# Tuning a nanobody against an Oscillospiraceae regulator

The target is a predicted transcriptional regulator from Oscillospiraceae, possibly one domain of it.

Target sequence: MAFYKRIKDLREDSDKTQKEIADYLGTCYQYYAVYEKGKSEISFERAIMLADYYNVSLDYIAERTDNKMGMCPALSKEQSEFLNTYSRLSERDKRLISSLMNEMEQQK

Starting nanobody, numbered sequentially: QVQLVESGGGLVQAEGSLRLSCLVSGDVYRIYLMGWYRQAPGKQREFVARILFTDSTEYADSVRGRFTISKDNSKKTLYLQMGSLQPEDTAVYYCRLFTRDSYWGQGTQVTVSS

The predicted pose of the binder on its target:
């Protein structure tokens, strides 16, 4: 039986009660409490709902990664700098850069 | 804002059928779980049926086999097909959307006469 111990940490870090999370999931407090204790396995559908609730990946909940956003490769320094510069551009300049990138990708 | 609007309630004779609808209006990012609840006079609101985004369904024991929950994602509409209605099914029926903020409709009256 799978035990997803991170769901307890996620709830406590969000300052939510077990009752509040159970209500969101459409289940009762008693059923939810046993999920956090590892005495019953949460359904995949409800794990998806929790991932969305806490804004984390299913991979994080399943302990396949320590990255809350999932198995995505870490950005290189170059990639990070590009995104930082891009985020500071005006909306006009963002559209201009995007159009140029699309045009260049379509050409050899 | 998200709003839920129920329709389809009314007066029906015992052993009759009704179909309730619940329209979800507003900008909703994702709909994972919706359900029907009911409240008879002098009683607490009780669970009737739930449907997940995967079409998996759950029913209260009192309605299993008689009621069918379904949805139409393109119309953003939740349905409850009620068959073999009995006077004990008389209640205000509420649609619920399970999100972080949890939304309820205003309710629609179902009255089953014997």
């Amino acid at each position: 039986m799978a035990f997803y111990k991170r769901i307890k940490d996620l709830r406590e870090d969000s300052d939510k009660t077990q009752k509040e999370i159970a209500d969101y999931l459409g289940t009762c407090y008693q059923y939810y409490a046993v999920y956090e204790k590892g005495k019953s396995e949460i359904s995949f559908e409800r794990a998806i709902m929790l991932a969305d609730y806490y804004n984390v990946s299913l991979d994080y909940i399943a302990e396949r990664t320590d990255n809350k956003m999932g198995m995505c490769p870490a950005l290189s320094k170059e990639q990070s700098e590009f995104l930082n510069t891009y985020s500071r551009l005006s909306e006009r300049d963002k559209r201009l850069i995007s159009s140029l990138m699309n045009e260049m990708e379509q050409q050899k | 804002q998200v709003q839920l609007v129920e329709s389809g309630g009314g007066l029906v004779q015992a052993e009759g059928s009704l179909r309730l609808s619940c329209l979800v209006s507003g900008d909703v990012y994702r709909i994972y779980l919706m359900g029907w609840y009911r409240q008879a006079p002098g009683k607490q609101r009780e669970f009737v049926a739930r449907i997940l985004f995967t079409d998996s369904t759950e029913y209260a024991d009192s309605v299993r086999g008689r009621f069918t929950i379904s949805k139409d994602n393109s119309k953003k509409t939740l349905y409850l097909q009620m068959g073999s209605l009995q006077p004990e099914d008389t209640a205000v029926y509420y649609c619920r959307l399970f999100t972080r903020d949890s939304y309820w409709g205003q309710g629609t009256q179902v009255t089953v006469s014997s």

All structures and binding outcomes here are computed, not measured.

## 1. Positions 29 and 99

The starting nanobody is our baseline. Its Y29 grazes target D52, and its T99 grazes target Y24. What happens with Y to G at position 29 and T to G at position 99?

The pair is predicted to be very damaging, with no reliable bound structure, and is dropped. Such faint contacts hardly explain this; glycines may loosen the binding loops.

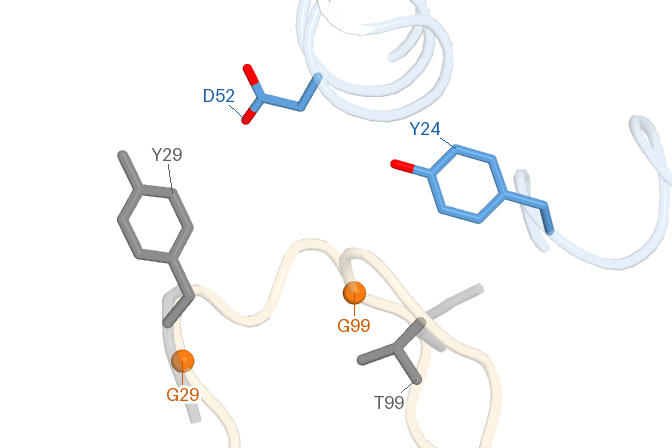
Glycines at 29 and 99 near target Y24 and D52, with old side chains gray, new ones orange and target residues blue. Throughout, dashed lines are the polar contacts of just the one model drawn; some don't hold up in repeat predictions, and the text doesn't count them.

## 2. Positions 50 and 58

Binder R50 rests on target G26 and hydrogen-bonds to its backbone, near the like charge of target R46. Binder E58 forms a salt bridge with R46. How do R to A at position 50 and E to V at position 58 fare?

Predicted affinity decreases sharply, so the baseline stays. No convincing complex emerges. The lost salt bridge may matter, as may alanine's small size.

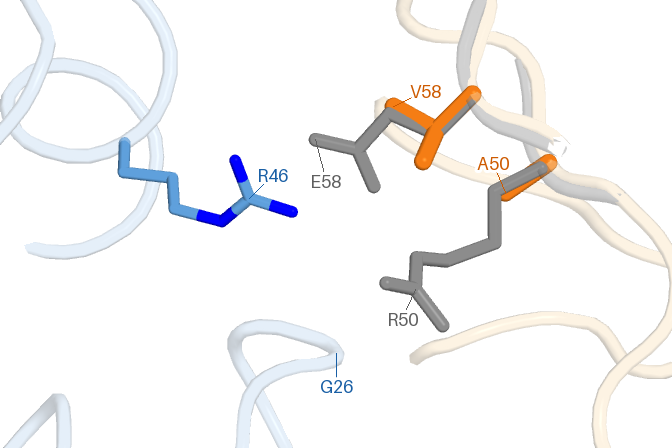
A50 and V58, overlaid on the baseline pose, with target G26 and R46.

## 3. Position 98

Binder F98 lies against target G26. What does F to L at position 98 do?

The variant is a much poorer predicted binder, with no dependable pose, and is discarded. One contact explains little, though branched leucine may fit this surface badly.

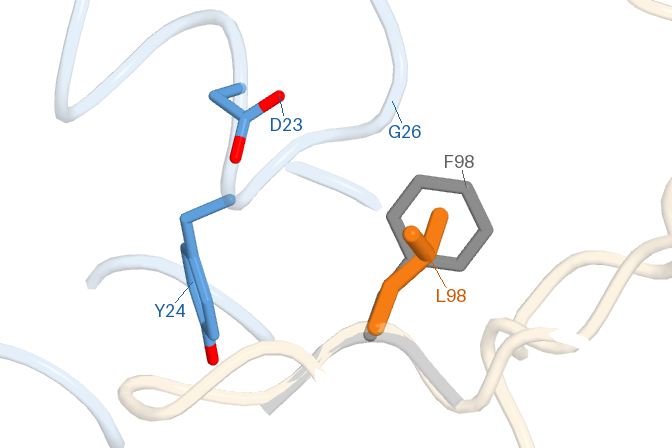
Leucine at 98, overlaid on the baseline pose, with target D23, Y24 and G26.

## 4. Position 32

Binder Y32 packs against I48, M49 and D52 on a target helix. What follows from Y to E at position 32?

This mutation is predicted to be severely damaging and is not kept. The pose becomes uncertain, plausibly because glutamate brings a negative charge to two nonpolar residues and an aspartate.

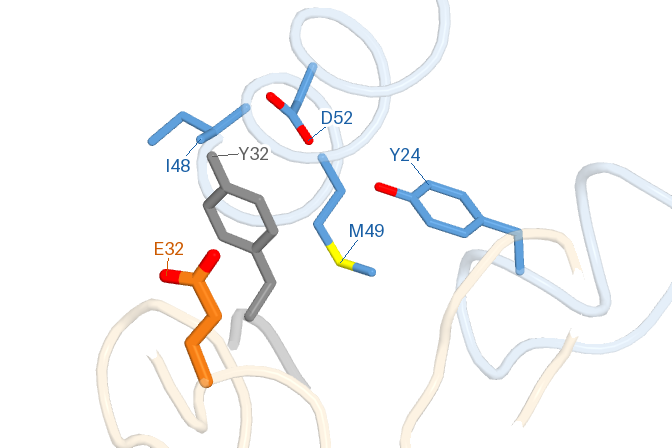
Glutamate at 32, overlaid on the baseline pose, with target I48, M49 and D52.

## 5. Positions 32 and 56

Binder Y32 covers that same patch, while S56 brushes target E45. What about Y to W at position 32 with S to H at position 56?

The pair is predicted to be tolerated, without a gain, so the baseline stands. W32 keeps all the packing and adds a hydrogen bond to target D52; H56 still only brushes E45. The patch apparently has room for a larger ring.

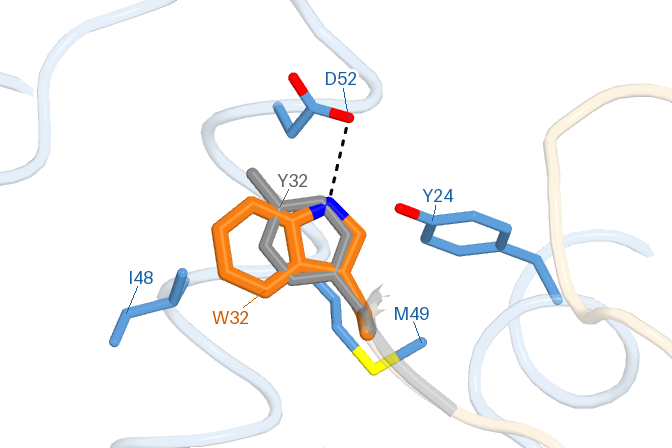
Tryptophan at 32 with target I48, M49 and D52.

## 6. Positions 53 and 56

Binder F53 packs against target E45 and I48, and S56 skims E45. How does the design respond to F to R at position 53 and S to V at position 56?

It is predicted to bind far more weakly and is set aside. No trustworthy pose remains. Lost ring packing is a possible cause, but this step cannot separate the mutations.

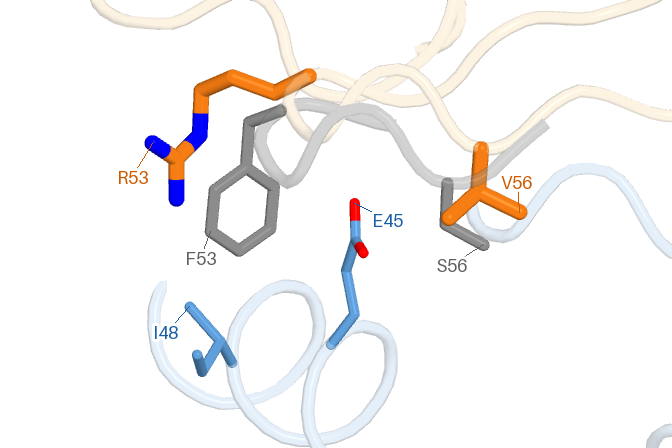
R53 and V56 with target E45 and I48.

## 7. Position 100

Binder R100 lies along target Y53 and hydrogen-bonds to its backbone. What comes of R to F at position 100?

Predicted affinity decreases steeply, and R100 stays. The binding mode is unresolved. Phenylalanine could pack against a tyrosine, but its side chain cannot donate a hydrogen bond, which may be what counts.

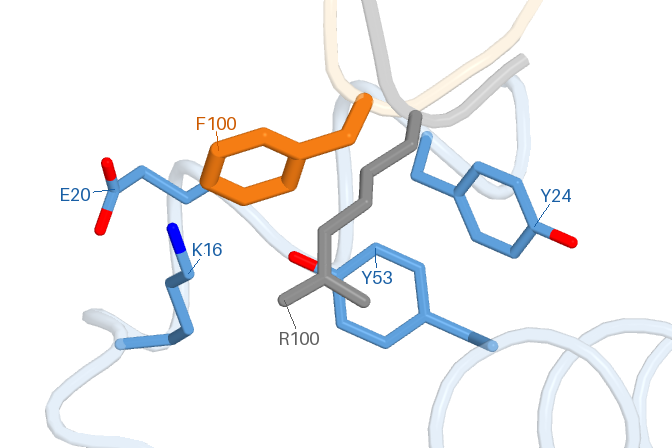
Phenylalanine at 100, overlaid on the baseline pose, with target Y24 and Y53.

## 8. Positions 52 and 100

Binder L52 packs against target E45, while R100 holds target Y53. What is the effect of L to E at position 52 plus R to L at position 100?

This is a far poorer predicted binder, lacking a credible pose, and neither mutation is kept. Glutamate may repel E45, and leucine again removes arginine's hydrogen-bond donors.

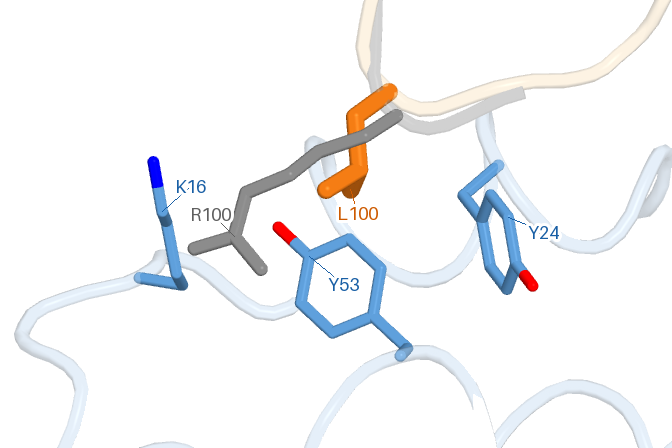
Leucine at 100, overlaid on the baseline pose, with target Y24 and Y53.

## 9. Position 102

Binder S102 makes no lasting contact with the target. Does S to E at position 102 matter?

It is predicted to be highly damaging, leaving no reliable complex, and is dropped. Direct contacts don't explain this, though repulsion from target D23 is conceivable.

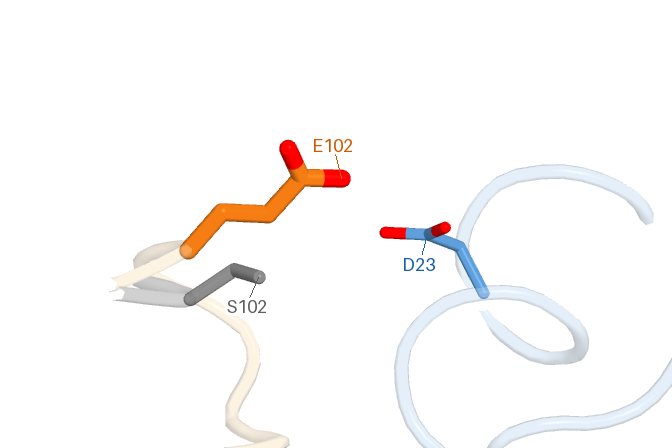
Glutamate at 102, overlaid on the baseline pose, with target D23.

## 10. Positions 32 and 98

Binder Y32 covers target I48, M49 and D52, and F98 rests on target G26. What happens with Y to L at position 32 and F to N at position 98?

Predicted affinity increases, and this becomes the baseline. L32 packs against M49 and D52, while N98 hydrogen-bonds to the backbone of target D23 and Y24. Elsewhere, binder R30 gains a salt bridge to D52, and S56 a hydrogen bond to target E45. A small amide seems suited to exposed backbone, but the credit belongs to the pair.

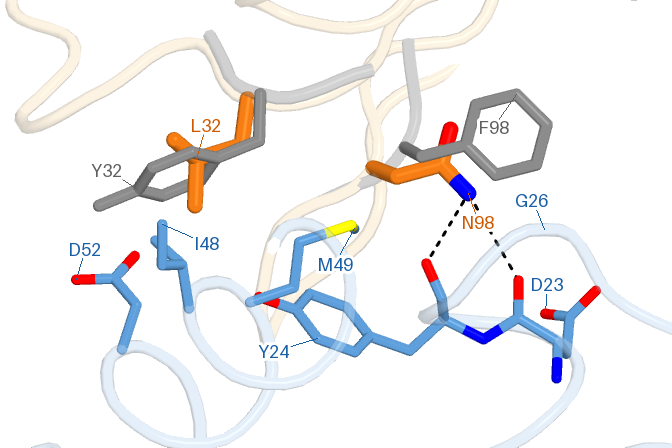
L32 and N98 with target D23, Y24, G26, M49 and D52.

## 11. Positions 32 and 58

Binder L32 now contacts target M49 and D52, and E58 pairs with target R46. How do L to R at position 32 and E to N at position 58 fare?

The variant is predicted to bind much more weakly, so both are discarded. Its pose is uncertain. Arginine may suit the partly nonpolar patch poorly, and asparagine cannot form the salt bridge.

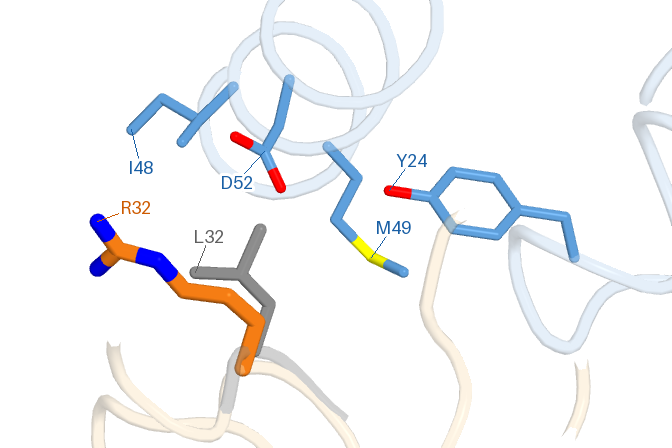
Arginine at 32, overlaid on the baseline pose, with target I48, M49 and D52.

## 12. Positions 33 and 53

Binder L33 sits against target M49, and F53 against target E45 and I48. What do L to W at position 33 and F to Y at position 53 bring?

Predicted affinity decreases greatly, and the baseline holds. No convincing pose is found. Tryptophan may crowd M49, although tyrosine's added hydroxyl could also be responsible.

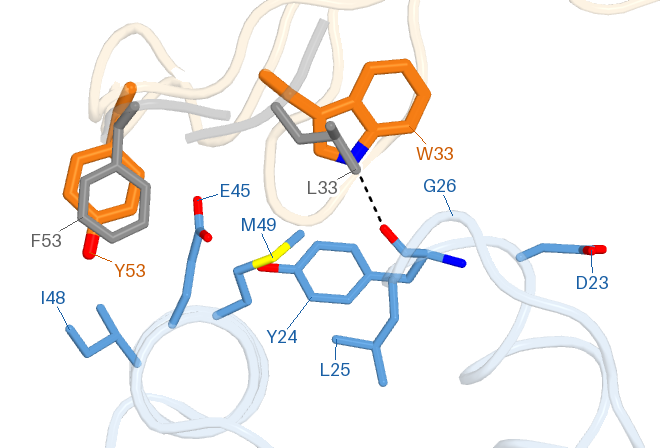
W33 and Y53 of the binder with target E45, I48 and M49.

## 13. Positions 52 and 98

Binder L52 lies by target E45, and N98 bonds to the backbone of target D23 and Y24. What about L to F at position 52 with N to I at position 98?

Together they are predicted to be very damaging, with no dependable pose, and are dropped. Isoleucine cannot make asparagine's side-chain hydrogen bonds, a plausible cause, though not an isolated one.

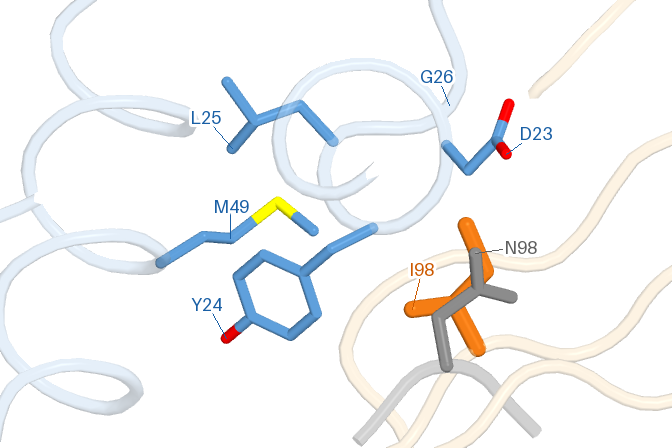
Isoleucine at 98 with target D23, Y24 and G26.

## 14. Position 32

Binder L32 packs against target M49 and D52. What does L to V at position 32 change?

The result is a poorer predicted binder, so leucine stays. V32 touches target Y24 and M49 but loses D52, suggesting that valine is too short to span the patch.

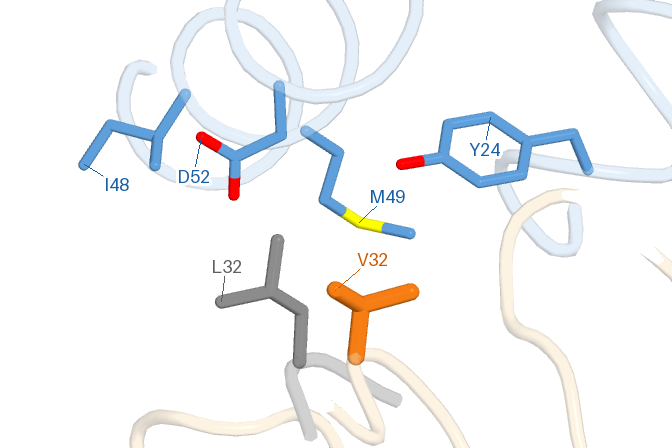
Valine at 32 with target Y24, M49 and D52.

## 15. Position 50

Binder R50 packs against and hydrogen-bonds to target G26, close to target R46. What follows from R to L at position 50?

The mutation is predicted to be advantageous and joins the baseline. L50 keeps the G26 packing without the hydrogen bond, and binder R96 gains a bond to the backbone of target D23. Relief of repulsion between the arginines probably outweighs the lost bond.

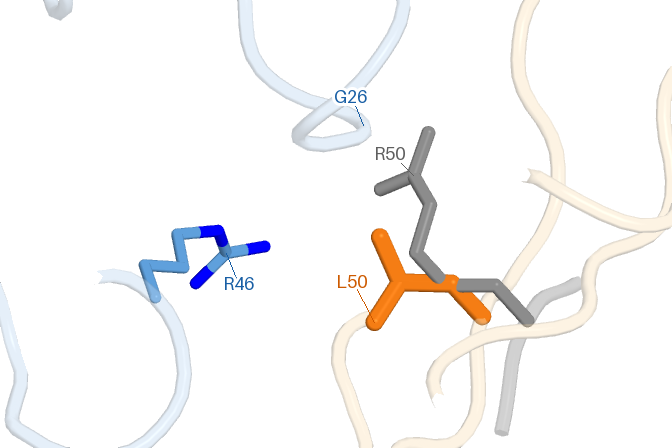
Leucine at 50 with target G26 and R46.

## 16. Positions 54 and 58

Binder T54 packs against and hydrogen-bonds to target E45, while E58 bridges to target R46. How do T to V at position 54 and E to D at position 58 turn out?

Predicted affinity decreases, and neither is kept. V54 retains only the packing, D58 has no steady contact, and binder R96 loses its bond to target D23. Valine lacks the hydroxyl, and aspartate probably falls short of R46; either could matter.

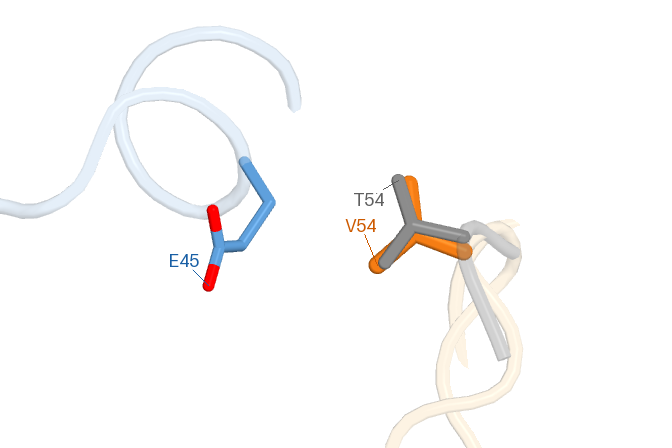
Valine at 54 with target E45.

## 17. Positions 52 and 56

In this baseline, binder L52 only grazes target E45, R46 and M49, and S56 grazes E45. What happens with L to F at position 52 and S to N at position 56?

The design is predicted to bind more tightly and becomes the baseline. F52 packs against all three residues, while N56 remains peripheral. The ring may fill spare space, though the mutations are not separated. In hindsight, isoleucine looks the likelier problem in step 13, although that baseline differed.

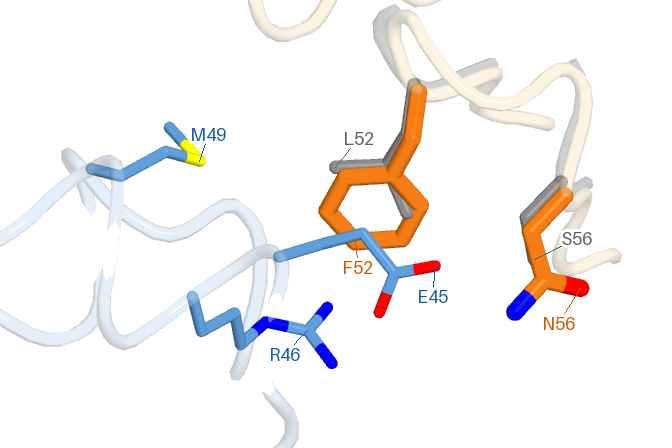
F52 and N56 with target E45, R46 and M49.

## 18. Position 53

Binder F53 still packs against target E45 and I48. What does F to R at position 53 do alone?

The variant is a poorer predicted binder and is discarded. R53 finds no steady contact, despite E45's opposite charge, and binder F52 loses its packing on target M49. The ring at 53 seems to support its neighbor too.

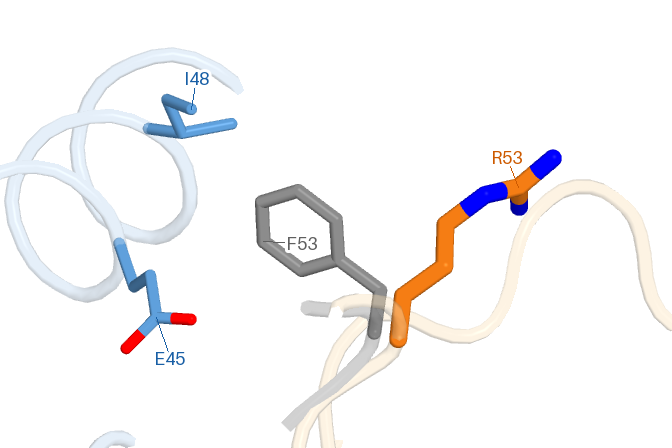
Arginine at 53 with target E45 and I48.

## What this target wants

The best design carries the mutations from steps 10, 15 and 17. It is a far better predicted binder than the start, with a confidently modelled interface.

Final nanobody: QVQLVESGGGLVQAEGSLRLSCLVSGDVYRILLMGWYRQAPGKQREFVALIFFTDNTEYADSVRGRFTISKDNSKKTLYLQMGSLQPEDTAVYYCRLNTRDSYWGQGTQVTVSS

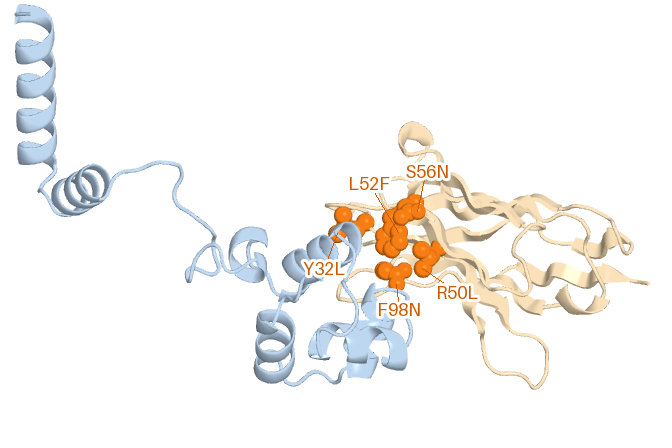
The final complex, with the target pale blue, the binder pale orange and the mutated side chains as orange spheres.

The predictions favor nonpolar side chains over the target helix bearing E45, R46, I48 and M49: leucine at binder positions 32 and 33, and phenylalanine at 52 and 53. Uncharged L50 suits target G26, near R46.

Polar partners complete the interface. Binder R30 pairs with target D52, E58 with R46, and R96 with D23, while T54 hydrogen-bonds to E45. Binder N98 and R100 bond to the backbone of target Y24 and Y53, respectively.

The predictions disfavor glutamate or valine at binder position 32, arginine at 50 or 53, branched nonpolar residues at 98, nonpolar replacements at 100, and glutamate at 102. Paired mutations also counsel caution, less conclusively, about replacing E58, enlarging L33 or putting glycines at 29 and 99.